The target is a NIPSNAP domain-containing protein from Acidimicrobiaceae bacterium.

Target sequence: MRPSPKFSTQFLVMRSVEGAPLRPVFCRFRVAIGFGAGSSGIRPYLKVGQMKVTHTTTWQVKMGRQGDFISVNLRAAEIHKRLGASEIKLLAALAGAPQTQWTYVMIFPDEAAFASAMVAMDTDAEWLALGAEFAPDPPAEATGSMLARDLLT

Starting minibinder: SEEEKRELRRALDGLLERNPDLSPEDRARIEALWERRVSRGASLNALSALIFIFEQGSADSVLAVVRQFE

All structures and binding effects here are computed rather than measured.

The first mutant is A49Q, in the binder's third helix, where alanine sits against target A115 and M118. It is predicted to be a severely compromised binder. No reliable bound structure emerges, probably because glutamine needs more room than this spot offers.

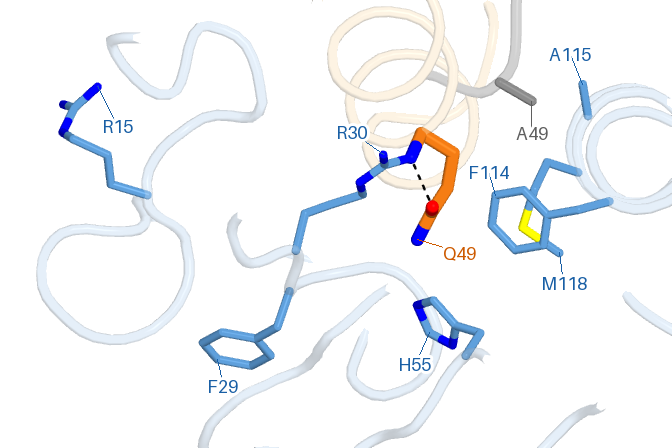
A49Q near target F114, A115 and M118, with the old side chain gray, the new one orange and target residues blue. In every panel, a dashed line is a polar contact in that particular model; the description keeps to bonds found in a majority of the models.

F69L replaces a helix 4 ring that lies across target S116, V119 and A120. Given F69L, the mutant is expected to fall short of the starting design. The binder shifts and leucine reaches only V119, suggesting that the breadth of the ring matters.

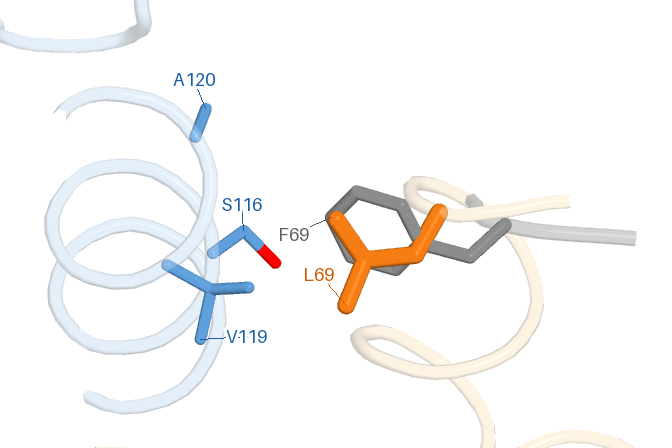
F69L beside target S116, V119 and A120.

S43R changes a loop serine that hydrogen-bonds to target D122 through both backbone and side chain. Bearing it, the binder is predicted to bind less strongly. Arginine could in principle pair with aspartate, but no dependable complex appears, so serine's short-range geometry may count for more than charge.

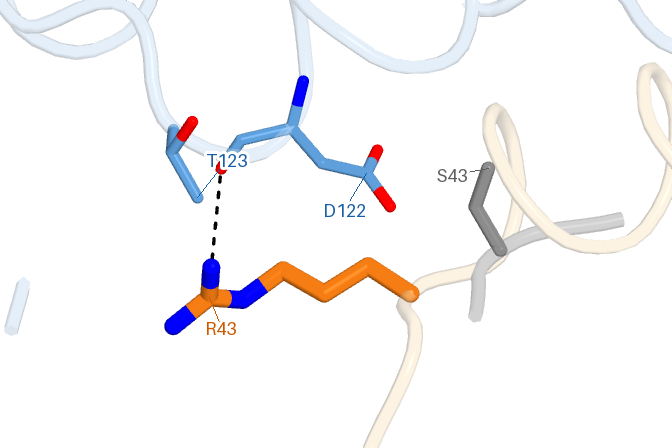
S43R with target D122 and T123.

S48Q+S61L changes two serines that graze target R15 and A112, respectively. This mutant is modelled as a much poorer binder. It cannot be placed on the target with confidence, and either larger side chain could be responsible.

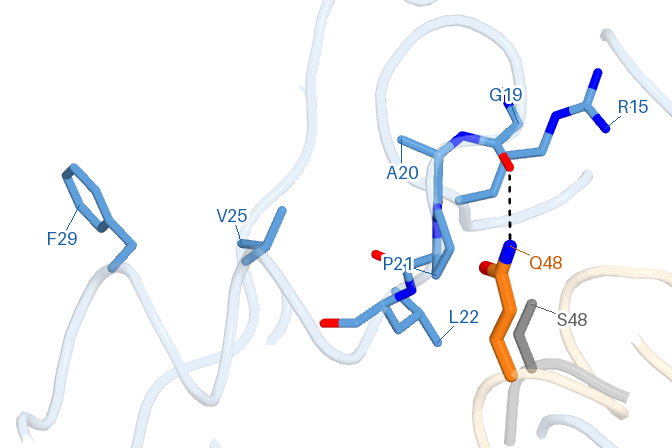
S48Q with target R15, V25 and F29.

In R37H+L44K, the original helix 2 arginine rests on target V119, while the helix 3 leucine has no consistent partner. With this pair, the mutant is expected to surpass the starting design, and both substitutions are carried forward. H37 only brushes V119, and the binder moves so that its A46 meets target D122 instead of V119. K44 lands near target R15, normally an unfavorable pairing of like charges. The contacts do not explain the gain, and neither substitution can be credited alone.

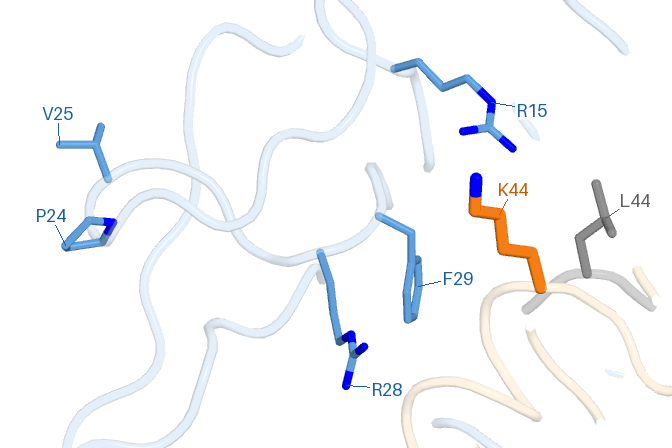
L44K with target R15, R28 and F29.

F52M+Q68N alters a helix 3 phenylalanine nestled against target E111, F114 and L147, and a helix 4 glutamine lying on target S116. Carrying both, the binder is predicted to bind far less strongly than the best design so far. No convincing complex forms. Loss of the ring is a plausible cause, though Q68N may contribute.

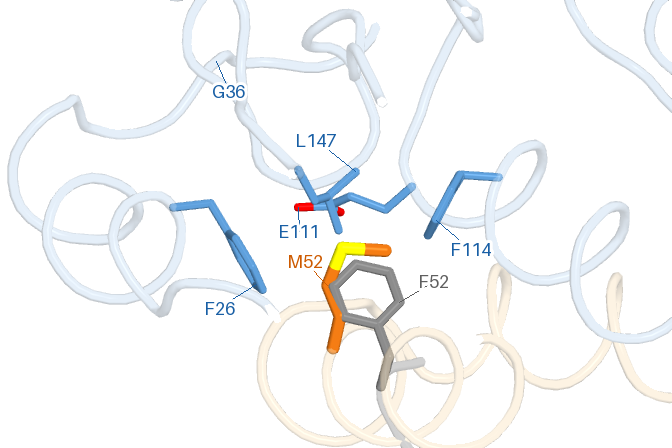
F52M among target E111, F114 and L147.

S48V replaces a serine that now leans on target F29. In the prediction, it behaves as a compromised binder. Valine meets target V13 instead, and the binder shifts, bringing its A46 back against target V119. A branched side chain may be too bulky for the previous arrangement.

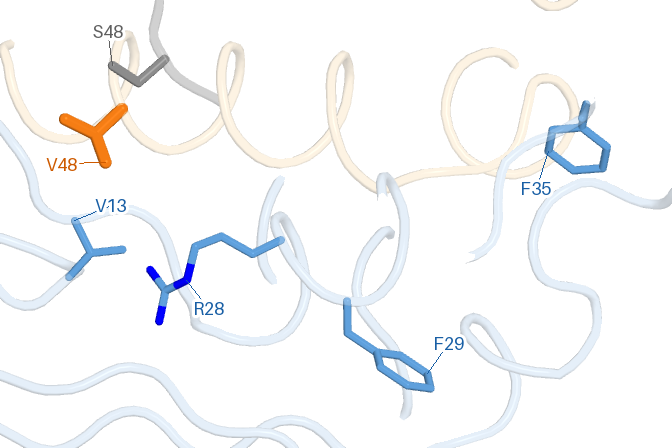
S48V with target V13, R28 and F29.

F52H changes only the ring that contacts target E111, F114 and L147. Given this substitution, the mutant is expected to fall far short of the best design so far. It has no well-defined placement, which suggests that a smaller, more polar ring is a poor match for the target's hydrophobic F114 and L147.

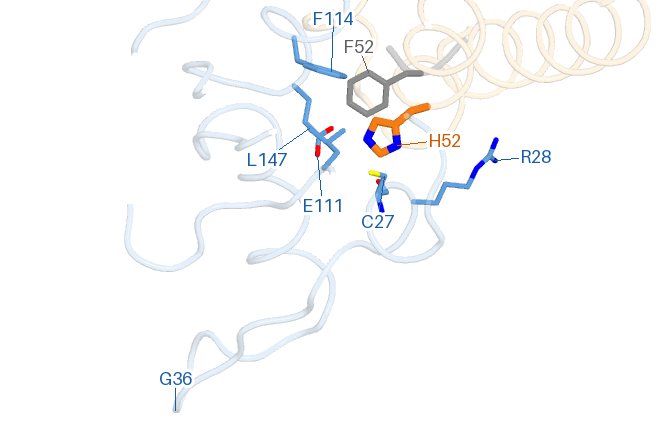
F52H among target E111, F114 and L147.

F69M revisits the phenylalanine spanning target S116, V119 and A120. With methionine there, the binder is computed to bind much less strongly. Like leucine, methionine keeps only V119, and binder A46 also loses target D122. Hydrophobicity alone apparently cannot replace a broad, flat ring on this helix surface.

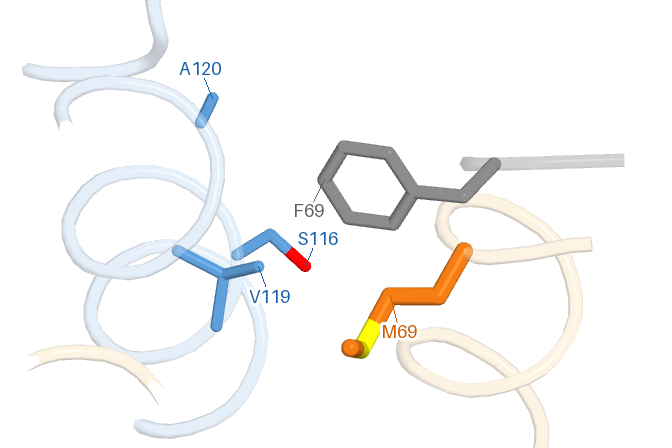
F69M beside target S116, V119 and A120.

I53V takes one carbon from a helix 3 side chain touching target E111 and A115. The mutant is modelled as a greatly weakened binder. Valine retains A115 but misses E111, binder A46 trades target D122 for V119, and binder Q68 leaves target S116. Isoleucine's extra reach seems to help seat the wider interface.

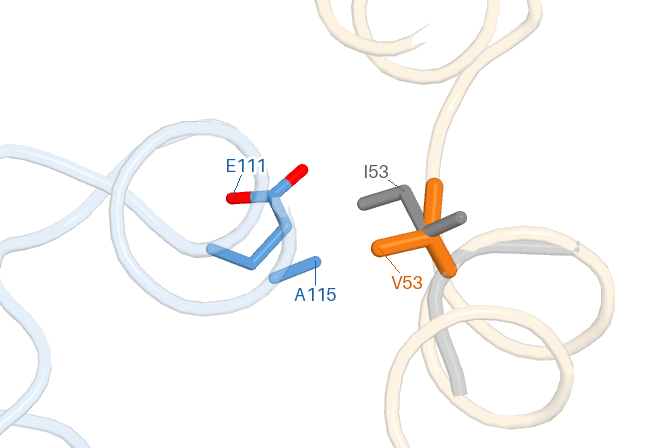
I53V with target E111 and A115, the earlier binder superimposed on the new pose.

A46R changes the helix 3 alanine that sits against target D122. With arginine here, binding is expected to fall well below that of the best design so far. Despite the nearby negative charge, no trustworthy complex results, probably because the helices approach too closely to admit so long a side chain.

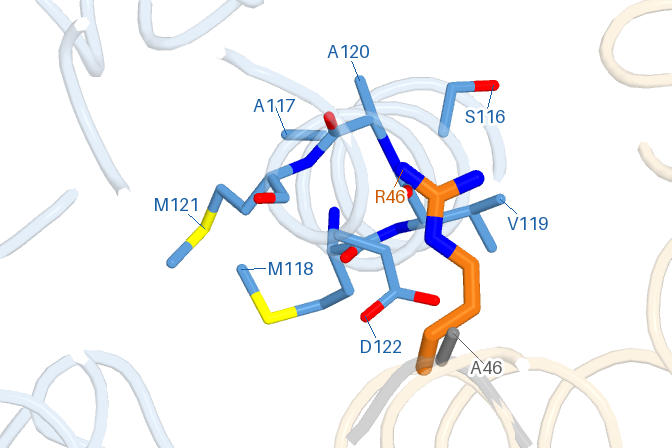
A46R overlaid on the earlier pose, near target M118, V119 and D122.

K44Y+S48F replaces the lysine near target R15 and the serine on target F29. Bearing these substitutions, the binder is predicted to bind less strongly. Y44 meets target P21, F48 reaches target F26, F114 and L147, and binder E4 forms a salt bridge with target R23. However, the binder moves, and its A46 and Q68 lose target D122 and S116, respectively. The new contacts apparently do not repay the rearrangement, though the two substitutions cannot be judged separately.

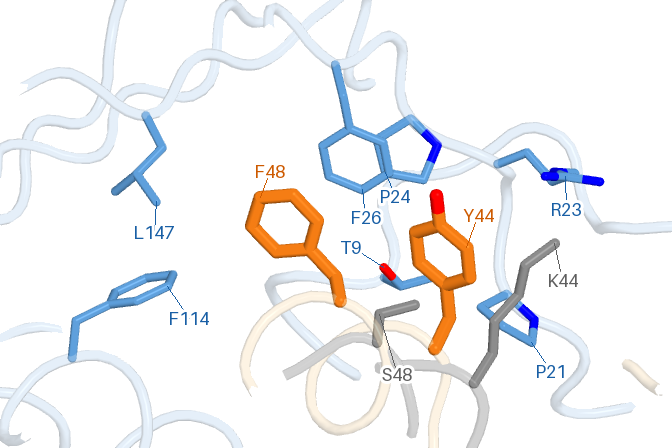
K44Y+S48F with target P21, F26, F114 and L147.

L50K swaps the helix 3 leucine resting on target V119 for lysine. This mutant is predicted to be a badly compromised binder. No reliable binding mode is found, and the likely reason is the cost of burying a charge against valine.

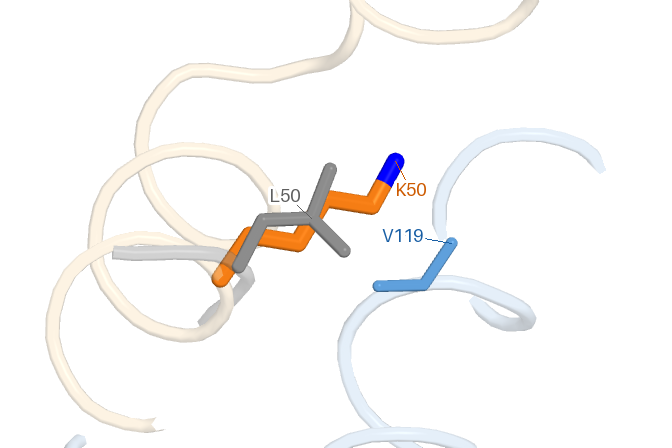
L50K overlaid on the earlier pose, beside target V119.

Q68R replaces the glutamine lying against target S116. Given Q68R, the mutant is expected to outdo the best design so far, so it joins R37H+L44K. The binder shifts, its R68 skims target S116 and A120, and its H37 settles onto target V119. Since arginine's own contacts are light, the benefit may come from how the binder is reseated.

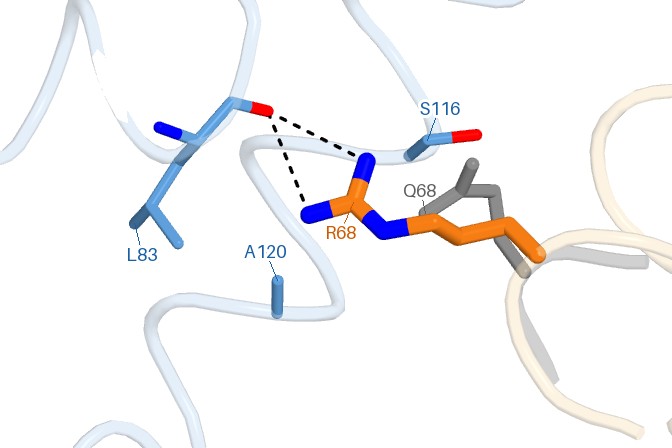
Q68R with target L83, S116 and A120.

G57I changes a loop glycine in glancing contact with target E111. With isoleucine there, the binder is computed to bind far more weakly. Its position on the target becomes uncertain. The loop may need glycine's backbone freedom, or there may be no space beside E111.

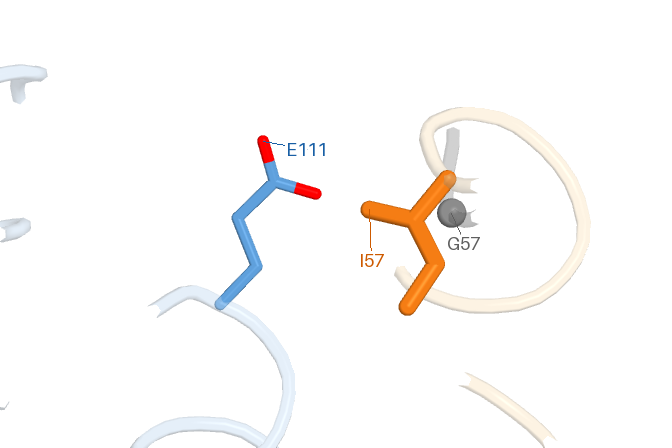
G57I overlaid on the earlier pose, beside target E111.

A64I enlarges a helix 4 alanine that just reaches target A112. The mutant is modelled as a poorer binder. Isoleucine does make fuller contact with A112, but the binder shifts and its H37 comes off target V119. The added bulk may gain one contact at the expense of the overall fit.

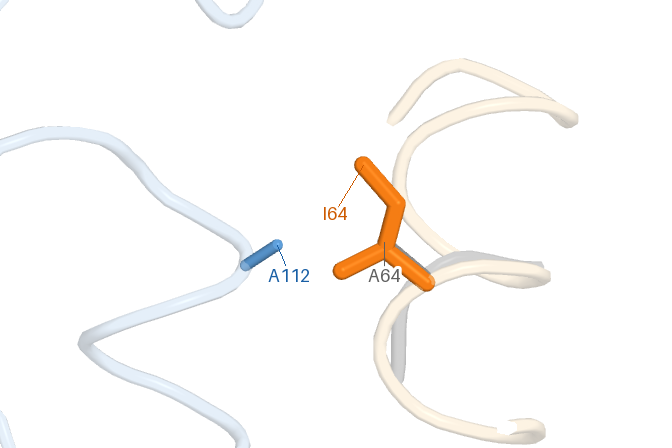
A64I with target A112, the earlier binder superimposed on the new pose.

L50D+R68K changes the leucine on target V119 and the arginine skimming target S116 and A120. With this pair, the mutant is expected to trail the best design so far by a wide margin. No credible complex emerges. By analogy with L50K, a charge against V119 is the likelier cause, but R68K is not tested alone.

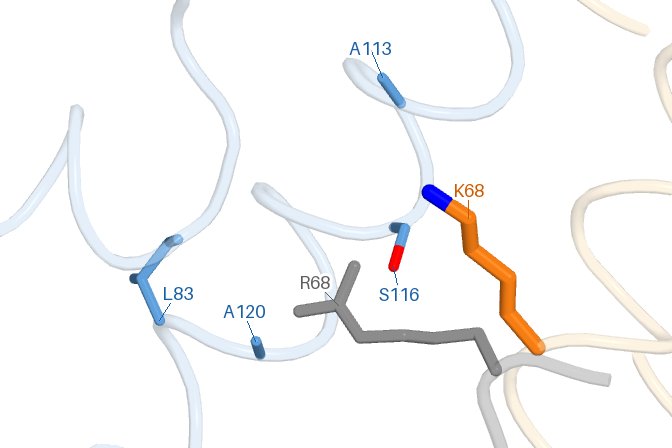
R68K with target L83, S116 and A120.

F52N puts asparagine in place of the ring against target E111, F114 and L147. Bearing it, the binder is predicted to bind much less strongly. As in the other mutants at this position, no clear binding mode remains, consistent with a need for a large, nonpolar ring.

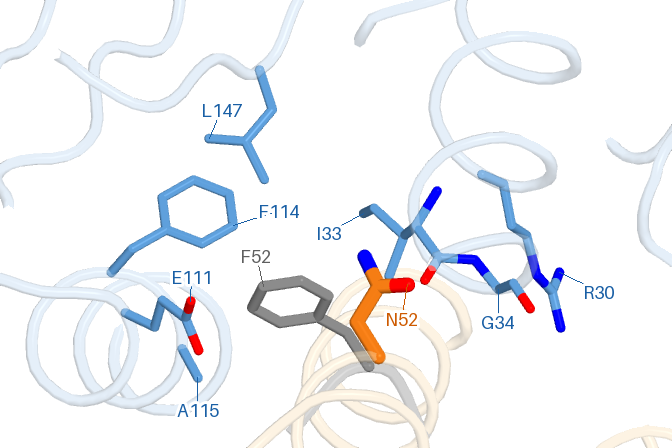
F52N overlaid on the earlier pose, among target E111, F114 and L147.

S48G removes the side chain of a serine that, in the best design so far, has no persistent target contact. The mutant is predicted to be an improved binder, and the substitution is kept. G48 lightly touches target R28 and F29, and binder N45 gains target M118, while binder H37 and A46 lose target V119 and D122, respectively. Every mutant with a larger residue at position 48 fares worse, so glycine may help by leaving room for the target loop.

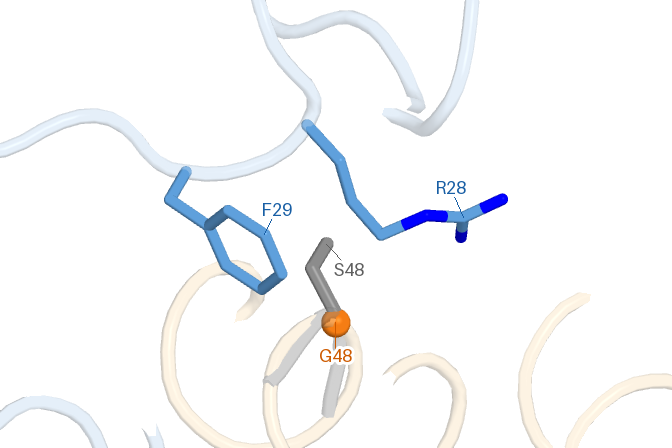
S48G with target R28 and F29, the earlier binder superimposed on the new pose.

The best design overall is R37H+L44K+S48G+Q68R. It is predicted to bind far better than the starting design, and its interface is modelled with confidence.

Final sequence: SEEEKRELRRALDGLLERNPDLSPEDRARIEALWERHVSRGASKNALGALIFIFEQGSADSVLAVVRRFE

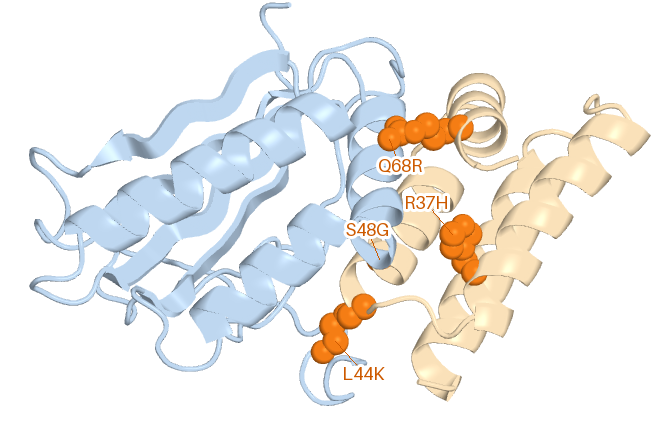
The final complex, with the target pale blue, the binder pale orange and the side chains changed by R37H+L44K+S48G+Q68R as orange spheres.

The predictions favor a binder whose third and fourth helices cover the target helix from E111 to D122 with closely fitted nonpolar side chains. Binder position 52 wants phenylalanine, which in the final design contacts target F29, E111, F114 and L147. Position 69 wants another to span target S116, V119 and A120. Binder I53 supplies the reach to target E111 and A115, L50 covers target V119, and V65, never varied, rests on target A112. Small residues are favored at binder positions 46, 48, 49, 57 and 64.

Polar contacts surround this core. Binder S43 hydrogen-bonds to target D122, S61 to target E111, and R68 to the backbone of target L83, while binder E7 forms a salt bridge with target R28. Of these, only serine at 43 and arginine at 68 are supported by single substitutions, and binder H37 and K44 are supported only as a pair.

The predictions argue against trimming the binder's F52, I53 or F69, placing a charge against target V119, reaching for target D122 with arginine from position 43 or 46, and enlarging the small residues just to add contacts.